A binder for this site must cover exposed hydrocarbon while accommodating the polar groups scattered around it. The target is a PIN domain-containing protein from Brachyspira, and the mostly helical surface in question mixes leucine, isoleucine and tyrosine side chains with amides, carboxylates and a lysine.

Target sequence: MNNKLINVCCLPDTSAISCILSSQDNKLNIHEEERINSLRILKEEINDFVISALVIHELVLGLEEKYLKDDAFIIIMNYIKSYFNSLKIEPLGTKSLKKYREIYNENKFLNKDRAKHKVDALIISNASSYAELNADRYSDFWFLTEDKTMLKYKVNNLKIYSLSDAVKATGRLI

Starting binder, a nanobody (VHH): QVQLVESGGGLVQPGRSLRLSCAASGYTIRDKFSAWYRQAPGKQRELVASINLNDGAIYADSVKGRFTISRDNGKNTVYLQMNSLKPEDTAVYYCNVGFKSYWGQGTQVTVSS

In silico complex, binder last:
């Protein structure tokens, strides 16, 4: 009976979507296969995905280290735009920086790697700022991550899910 | 083991056409990244064209409108159709597949009177 897309905005971090780059390899391990399948299910149930420009930057850096530097940006942008039905790339703006201090300080003791925490807090602050500005458009905002430390973060306007938990929240089975 | 075999290069006059082929073995090209690069004498290797998921294609500005990248999944082969060739297109053309950066040996294209 239910053919409507769920009125949720999904905001994945790098760990949640890097598996789509792995899909270009001849072999995938079981974890990569599970993540790719979870993303496929989420794309069927959820129309709108918003990705931080910082996440795009991390994907580009990974490809640049492996391939040709100048081509990586174009390749990643073309691929990501083709992968999702409806995609917005959210730039880092001053509104994200306003939220950064609160989110960083409220969660800083969850991650002993301070350099990683600075970057993680910035990415999720970008998502939280988008959610605040778009609160009237969606029933909920799901931040998607496969990072075990990020799953413990508290951010009041985001639900923080692994891919498998997000699939469960749609009512689908993996 | 991944092997890429380029073919179809040669010497042609300006304004003519060539079709380059890259036959892949050990790697399935369906719905995956593939590209053609070229390197002219004394210059750095540059992206000429790429094809991605859902046949999304990118072209260098210097070849846009003249070159077409395509693939035949049944033959596991990537093509570069090169029309209206110019002397500036003279280079070794390389096939590249996958984000693991597998490369062919290259095929020479020379455009000269």
């Amino acid at each position: 009976m239910n053919n409507k897309l769920i009125n949720v905005c999904c905001l994945p971090d790098t760990s949640a979507i890097s598996c789509i780059l792995s899909s270009q390899d001849n072999k995938l391990n079981i974890h990569e296969e599970e993540r790719i399948n979870s993303l496929r299910i989420l794309k069927e149930e959820i129309n709108d995905f918003v990705i931080s420009a910082l996440v795009i930057h991390e994907l580009v850096l990974g490809l640049e280290e492996k391939y040709l530097k100048d081509d990586a940006f174009i390749i990643i942008m073309n691929y990501i735009k083709s992968y999702f039905n409806s995609l917005k790339i959210e730039p880092l703006g001053t509104k994200s920086l306003k939220k950064y201090r609160e989110i960083y300080n409220e969660n800083k003791f969850l991650n002993k790697d301070r350099a990683k925490h600075k970057v993680d807090a910035l990415i999720i602050s970008n998502a939280s700022s988008y959610a605040e500005l778009n609160a009237d458009r969606y029933s909920d905002f799901w931040f998607l991550t496969e990072d075990k430390t990020m799953l413990k973060y508290k951010v009041n306007n985001l639900k923080i899910y692994s891919l498998s938990d997000a699939v469960k929240a749609t009512g689908r089975l993996i | 083991q991944v092997q890429l075999v380029e073919s179809g290069g040669g010497l042609v006059q300006p304004g003519r056409s060539l079709r380059l082929s890259c036959a892949a073995s050990g790697y399935t090209i369906r719905d995956k990244f593939s590209a053609w690069y070229r390197q002219a004498p004394g210059k750095q290797r540059e992206l000429v064209a790429s094809i991605n998921l859902n046949d999304g294609a990118i072209y260098a500005d210097s070849v846009k409108g003249r070159f077409t990248i395509s693939r035949d999944n049944g033959k596991n082969t990537v093509y570069l159709q090169m029309n209206s060739l110019k002397p500036e297109d003279t280079a070794v053309y390389y096939c590249n597949v996958g984000f693991k950066s597998y490369w062919g040996q290259g095929t020479q294209v020379t455009v000269s009177s």

Every structure and binding outcome here is computed, and none comes from measurement. Residues are numbered sequentially along each chain, without an antibody numbering scheme. All replacements are in the binder, and each mutant is compared with the reference, the best design up to that point.

The first mutant carries Lys100Tyr in CDR3, where the lysine lies against target Asp25 and hydrogen-bonds through its backbone to target Tyr67. In this mutant, interaction with the target is predicted to be favoured, and it becomes the reference. The tyrosine contacts target Leu63, Tyr67, Lys69 and Ile75 and hydrogen-bonds to Asp71. Among other shifts, binder Tyr102 gains a hydrogen bond to target Asp25. A phenol plausibly suits this spot because its ring covers nonpolar surface while its hydroxyl can reach a polar partner.

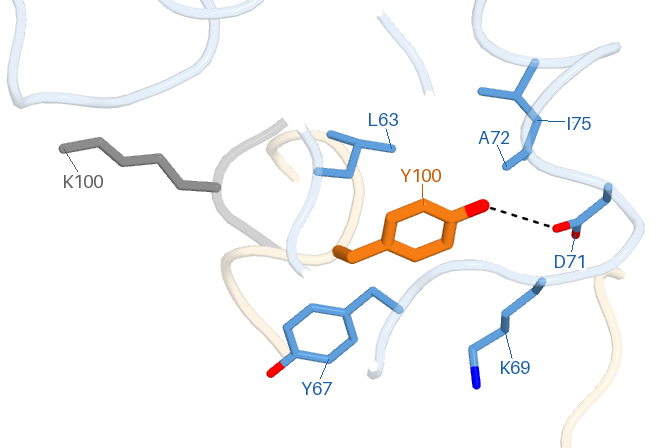
Lys100Tyr, with the old binder laid onto the new pose, shows the old side chain in gray, the new in orange, and target residues including Leu63, Tyr67, Asp71 and Ile75 in blue. Here and below, any dashes link polar atoms that lie close in one sampled model; some don't hold up in repeat predictions, and the text doesn't count them.

Tyr27Gly/Leu53Tyr alters two loops. In CDR1, Tyr27 hydrogen-bonds to the backbone of target Gln24, and in CDR2, Leu53 rests on target Tyr79, Ser82 and Tyr83. The computed verdict is a loss. The mutant cannot be placed reliably on the target, so its contacts are unknown. Removing the side-chain hydrogen bond, loosening CDR1 or enlarging residue 53 could each contribute.

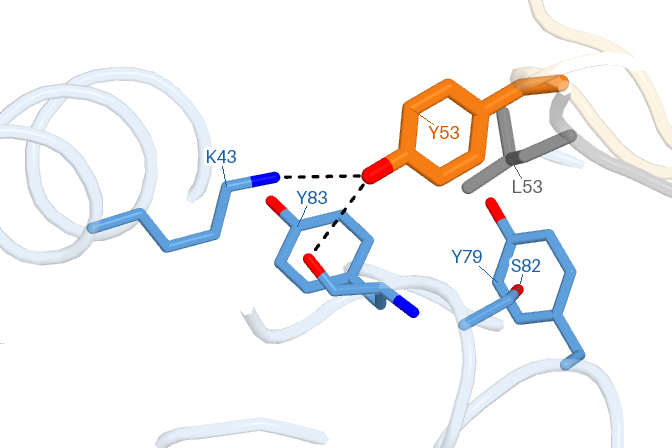
Leu53Tyr is shown with target Lys43, Tyr79, Ser82 and Tyr83.

Phe33Thr replaces a CDR1 residue whose ring meets target Ile75 and Tyr79 and whose backbone hydrogen-bonds to Gln24. By prediction, it probably impairs binding. Threonine keeps the backbone bond but loses both ring contacts, and binder Asn52 trades its contact with target Tyr79 for hydrogen bonds to Asn78. Those polar gains apparently do not repay the lost packing.

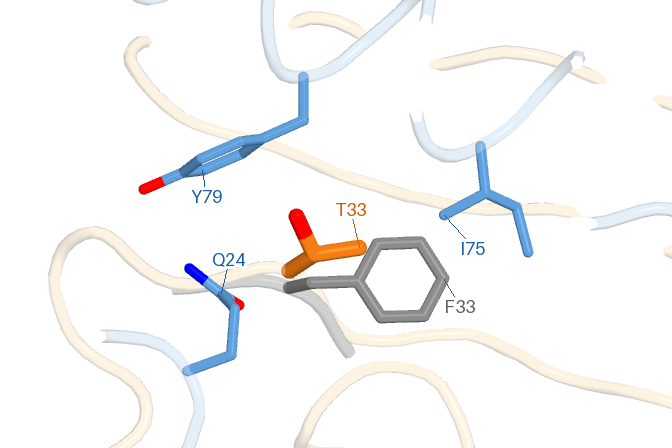
Phe33Thr is shown with target Gln24, Ile75 and Tyr79.

Gly26Arg/Leu53Trp changes a CDR1 glycine, bonded through its backbone to target Asn26, and the leucine beside target Tyr79, Ser82 and Tyr83. As for this pair, the binder ends up binding worse in the model. Arg26 keeps the backbone bond, while Trp53 retains the leucine's partners and adds a hydrogen bond to target Ser82. However, binder Tyr100 and Tyr102 lose their hydrogen bonds to target Asp71 and Asp25. Added bulk may shift the binder at the expense of CDR3, though neither replacement is isolated.

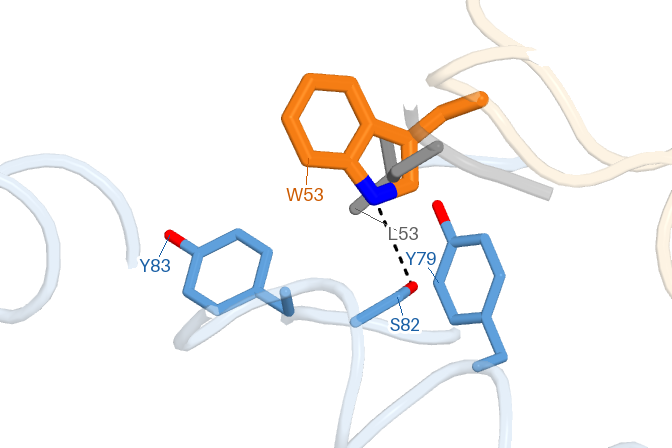
Leu53Trp is shown with target Tyr79, Ser82 and Tyr83.

Leu53Val/Tyr102Phe shortens the same leucine and removes the hydroxyl from CDR3 Tyr102, which hydrogen-bonds to target Asp25. Following these replacements, predicted binding is reduced. Val53 reaches only target Tyr83, and Phe102 merely grazes target Gln24. Each position gives up an interaction, and either could account for the decline.

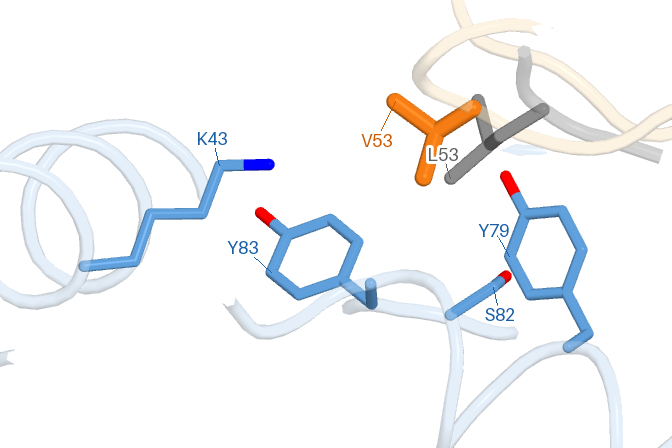
Leu53Val is shown with target Lys43, Tyr79, Ser82 and Tyr83.

Tyr100Arg/Tyr102Phe replaces two CDR3 tyrosines. The first contacts target Leu63, Tyr67, Lys69 and Ile75 and bonds to Asp71, and the second bonds to target Asp25. With this pair, the binder is expected to rank far below the reference. No dependable arrangement of the complex emerges. Arginine may cover the nonpolar patch poorly and bring positive charge near target Lys69, but its effect cannot be separated from that of the missing hydroxyl at 102.

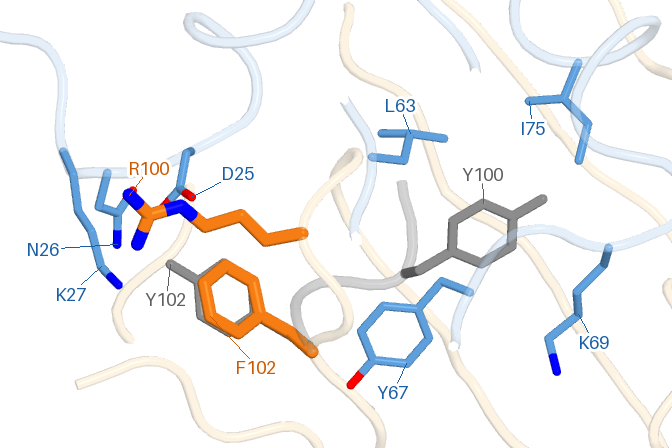
Tyr100Arg/Tyr102Phe, laid onto the earlier design's pose, is shown with target residues including Asp25, Leu63, Tyr67 and Lys69.

Tyr100Ser changes only the tyrosine that spans target Leu63, Tyr67, Lys69, Asp71 and Ile75. In this mutant, interaction is predicted to be disfavoured, and the binding geometry is uncertain. Serine retains a hydroxyl but has neither the ring's surface nor its reach, which suggests that a hydroxyl alone is insufficient here.

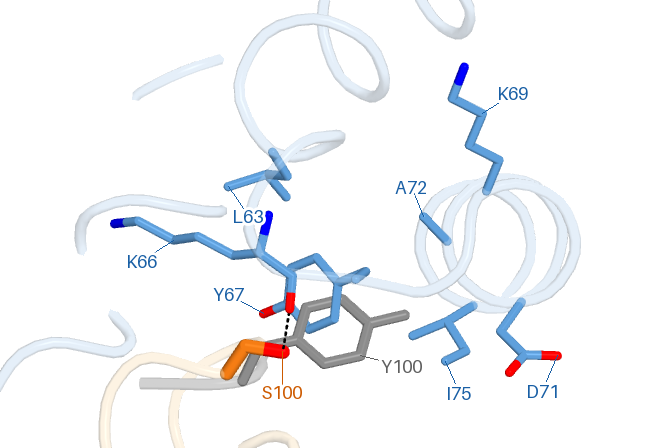
Tyr100Ser is shown with target residues including Leu63, Tyr67, Asp71 and Ile75.

Phe99Asp replaces the CDR3 ring that sits among target Leu21, Gln24, Ile75, Ile76 and Tyr79. The computed verdict is a large loss. The model yields no trustworthy contacts, but a carboxylate in this largely nonpolar setting would probably shed water without compensation and leave much of the ring's space empty.

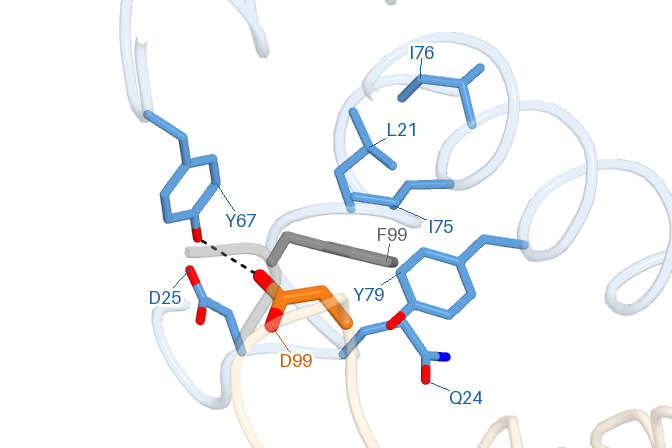
Phe99Asp is shown with target residues including Leu21, Ile75, Ile76 and Tyr79.

Phe33Arg/Phe99Tyr alters two rings that both lean on target Ile75 and Tyr79, with Phe99 also reaching target Leu21, Gln24 and Ile76. The pair is predicted to impair binding severely, and the binder's position is unresolved. A charge and an extra hydroxyl may both be costly beside these hydrophobic residues, although the result does not show whether Tyr99 alone would be tolerated.

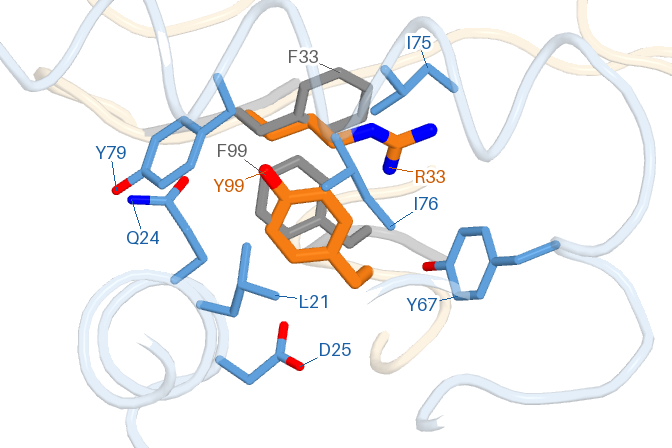
Phe33Arg/Phe99Tyr is shown with target residues including Leu21, Gln24, Ile75 and Tyr79.

Ile58Thr changes a CDR2 side chain lying against target Asn78. As for this replacement, the binder ends up with weaker modelled binding. Threonine only brushes that asparagine. It keeps the branched shape of isoleucine but is smaller and more polar, so the loss of nonpolar contact is a likely cause.

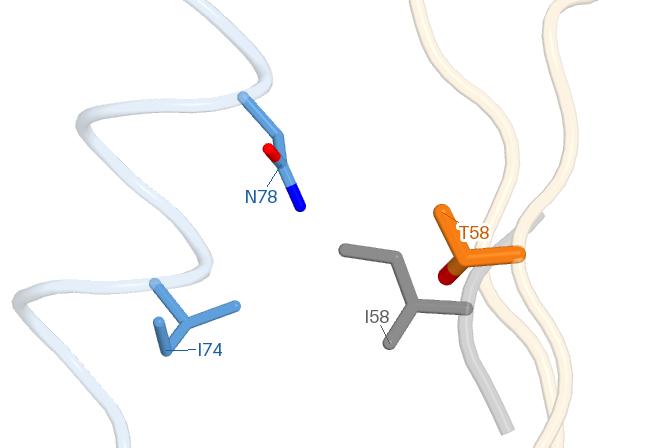
Ile58Thr is shown with target Ile74 and Asn78.

Lys32Gln/Leu53Asn introduces amides in place of the CDR1 lysine touching target Gln24 and the leucine touching target Tyr79, Ser82 and Tyr83. Following these replacements, predicted binding is greatly reduced. Without a reliable structure, contacts cannot explain the result. The lost charge and the added polarity beside the target's tyrosines are both candidates.

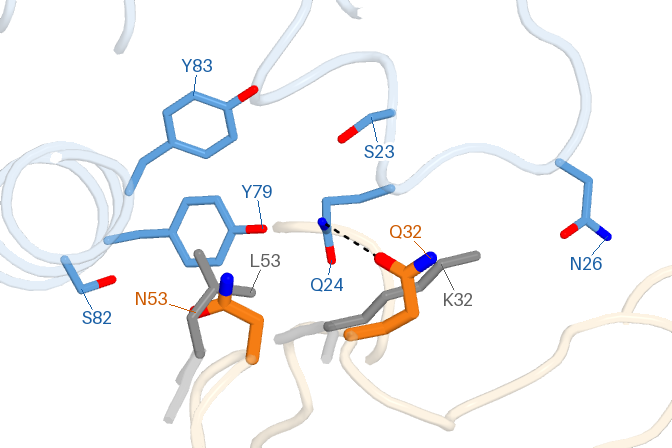
Lys32Gln/Leu53Asn is shown with target residues including Gln24, Tyr79, Ser82 and Tyr83.

Phe33Asn/Ser101Lys replaces the ring on target Ile75 and Tyr79 together with a CDR3 serine that has no consistent target partner. With this pair, the binder is expected to rank above the reference, and both replacements are carried forward alongside Tyr100. Lys101 forms a salt bridge with target Asp25. Asn33 keeps the backbone bond to target Gln24 and, unlike threonine, still touches Tyr79. Binder Val2, Tyr27 and Tyr102 also gain contacts with target Asn26. The new charge pair is an appealing explanation, but neither replacement is tested alone.

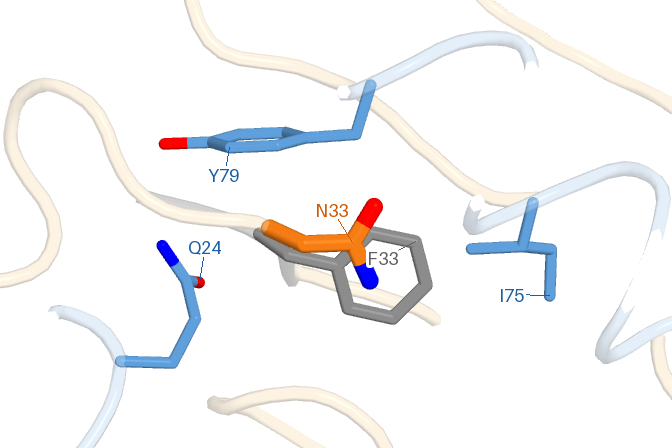
Phe33Asn is shown with target Gln24, Ile75 and Tyr79.

Ile58Val/Tyr100Arg is made in this new reference, where Ile58 meets target Ile74 and Asn78, and Tyr100 lies on target Leu63, Tyr67 and Ala72, hydrogen-bonding to the alanine's backbone. In this mutant, interaction is predicted to be disfavoured. Val58 retains only target Asn78. Arg100 touches target Tyr67 and forms a salt bridge with Asp71, but gives up Leu63 and Ala72 and approaches the positively charged Lys69. Binder Tyr102 also loses its bond to target Asn26. Repulsion and reduced packing may together outweigh the salt bridge.

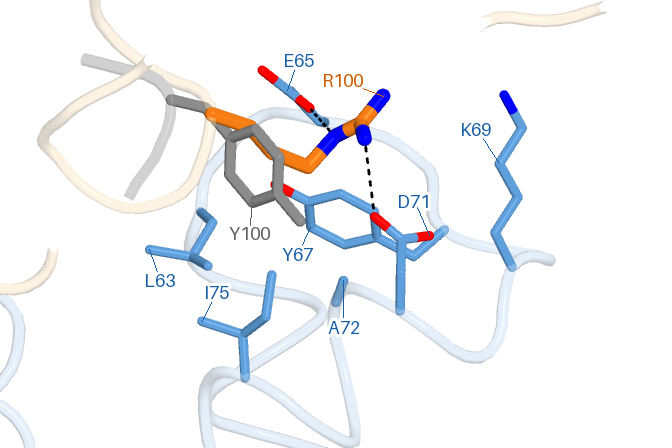
Tyr100Arg is shown with target residues including Tyr67, Lys69, Asp71 and Ala72.

Tyr100Trp/Tyr102Gln replaces the tyrosine on target Leu63, Tyr67 and Ala72 and the tyrosine bonded to the backbone of target Asn26. The computed verdict is a large loss, with no credible placement of the binder. An indole is bulkier than a phenol and may be unable to reproduce its hydrogen bond, although the change at 102 could also be responsible.

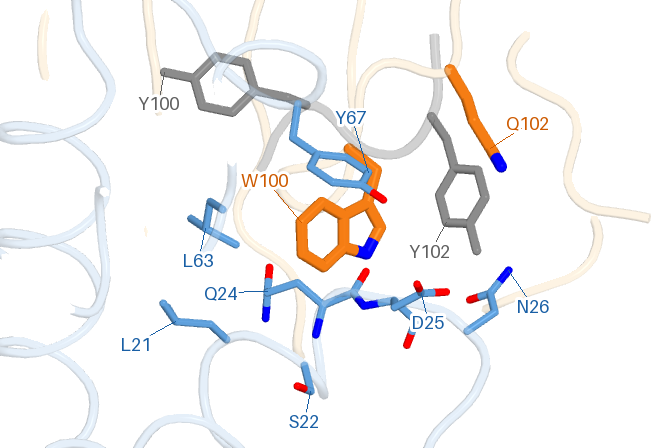
Tyr100Trp/Tyr102Gln is shown with target residues including Asp25, Asn26, Leu63 and Tyr67.

Leu53Tyr/Tyr100Leu exchanges residue types between the position facing target Tyr79, Ser82 and Tyr83 and the one facing target Leu63, Tyr67 and Ala72. By prediction, it probably impairs binding greatly. The complex is too uncertain for contacts to be read. Leucine cannot supply a side-chain hydrogen bond at 100, and Tyr53 appears in an earlier unfavourable pair, so both remain suspect.

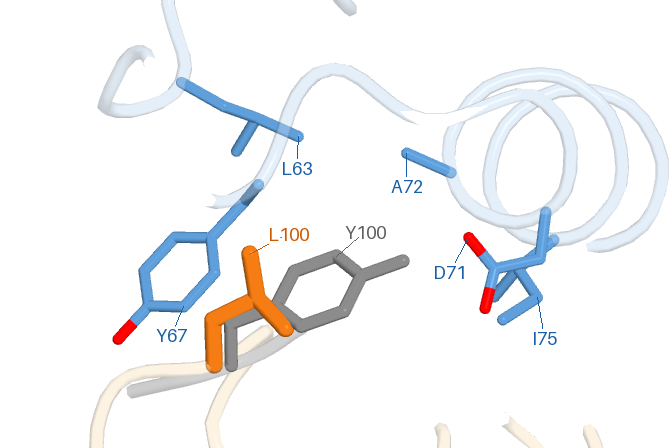
Tyr100Leu, laid onto the earlier design's pose, is shown with target residues including Leu63, Tyr67 and Ala72.

Leu53Pro/Ile58Val changes two CDR2 residues, the leucine on target Tyr79, Ser82 and Tyr83 and the isoleucine on target Ile74 and Asn78. As for this pair, the binder ends up binding better in the model and becomes the reference. Pro53 touches only target Tyr79, while Val58 keeps both of the isoleucine's partners. Binder Lys32, Asn52 and Asn54 gain contacts with target Ser23, Asn78 and Ser82, respectively. Proline may hold the loop in a shape that brings its neighbours to the target, but its contribution is not isolated from the valine's.

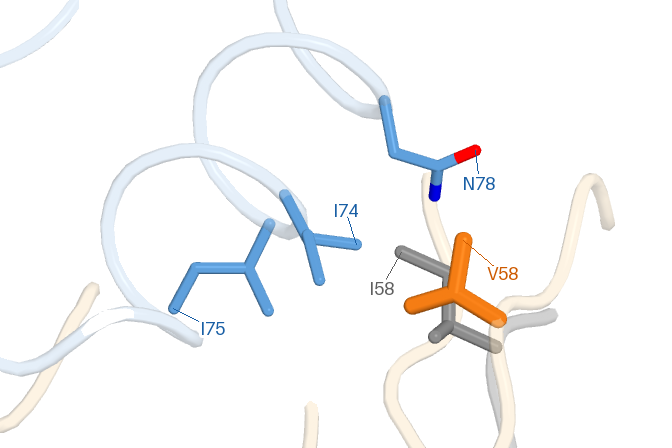
Ile58Val is shown with target Ile74, Ile75 and Asn78.

This mutant is the best design overall and differs from the start by Phe33Asn/Leu53Pro/Ile58Val/Lys100Tyr/Ser101Lys. It is predicted to bind far better than the starting nanobody, with moderate confidence in the modelled interface.

Final sequence: QVQLVESGGGLVQPGRSLRLSCAASGYTIRDKNSAWYRQAPGKQRELVASINPNDGAVYADSVKGRFTISRDNGKNTVYLQMNSLKPEDTAVYYCNVGFYKYWGQGTQVTVSS

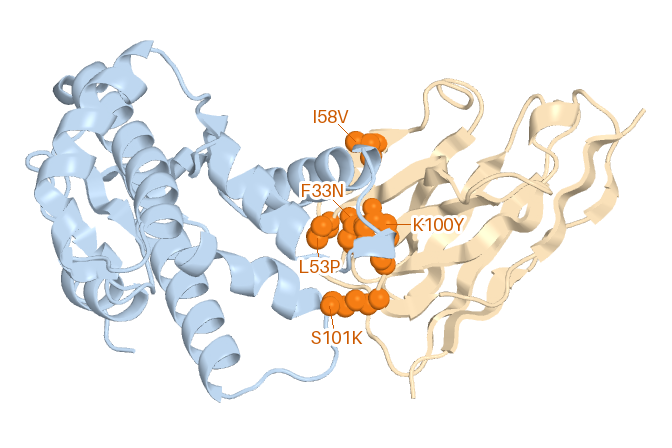
The final complex is shown with the target in pale blue, the binder in pale orange and side chains that differ from the start as orange spheres.

Against this target, the predictions favour an interface built around CDR3. Phenylalanine at binder position 99 fills the hydrophobic patch of target Leu21, Ile75, Ile76 and Tyr79. Tyrosine at 100 covers target Leu63, Tyr67 and Ile75 while hydrogen-bonding to the Ala72 backbone. Lysine at 101 pairs with target Asp25 and is favoured in combination with asparagine at 33, which preserves contact with target Gln24 and Tyr79. In CDR2, proline at 53 with valine at 58 is favoured along the target helix from Ile74 to Ser82. In CDR1, Gly26, Tyr27 and Lys32 engage the target's polar edge at Ser23, Gln24 and Asn26.

The clearest things to avoid are aspartate at 99, serine or lysine at 100, and threonine at 33 or 58. Arginine, leucine or tryptophan at 100, large aromatics, valine or asparagine at 53, and replacement of Tyr102 also accompany poorer predicted binding, although each is seen only alongside another change. An added hydrogen bond or salt bridge appears to offer little when existing contacts are lost with it.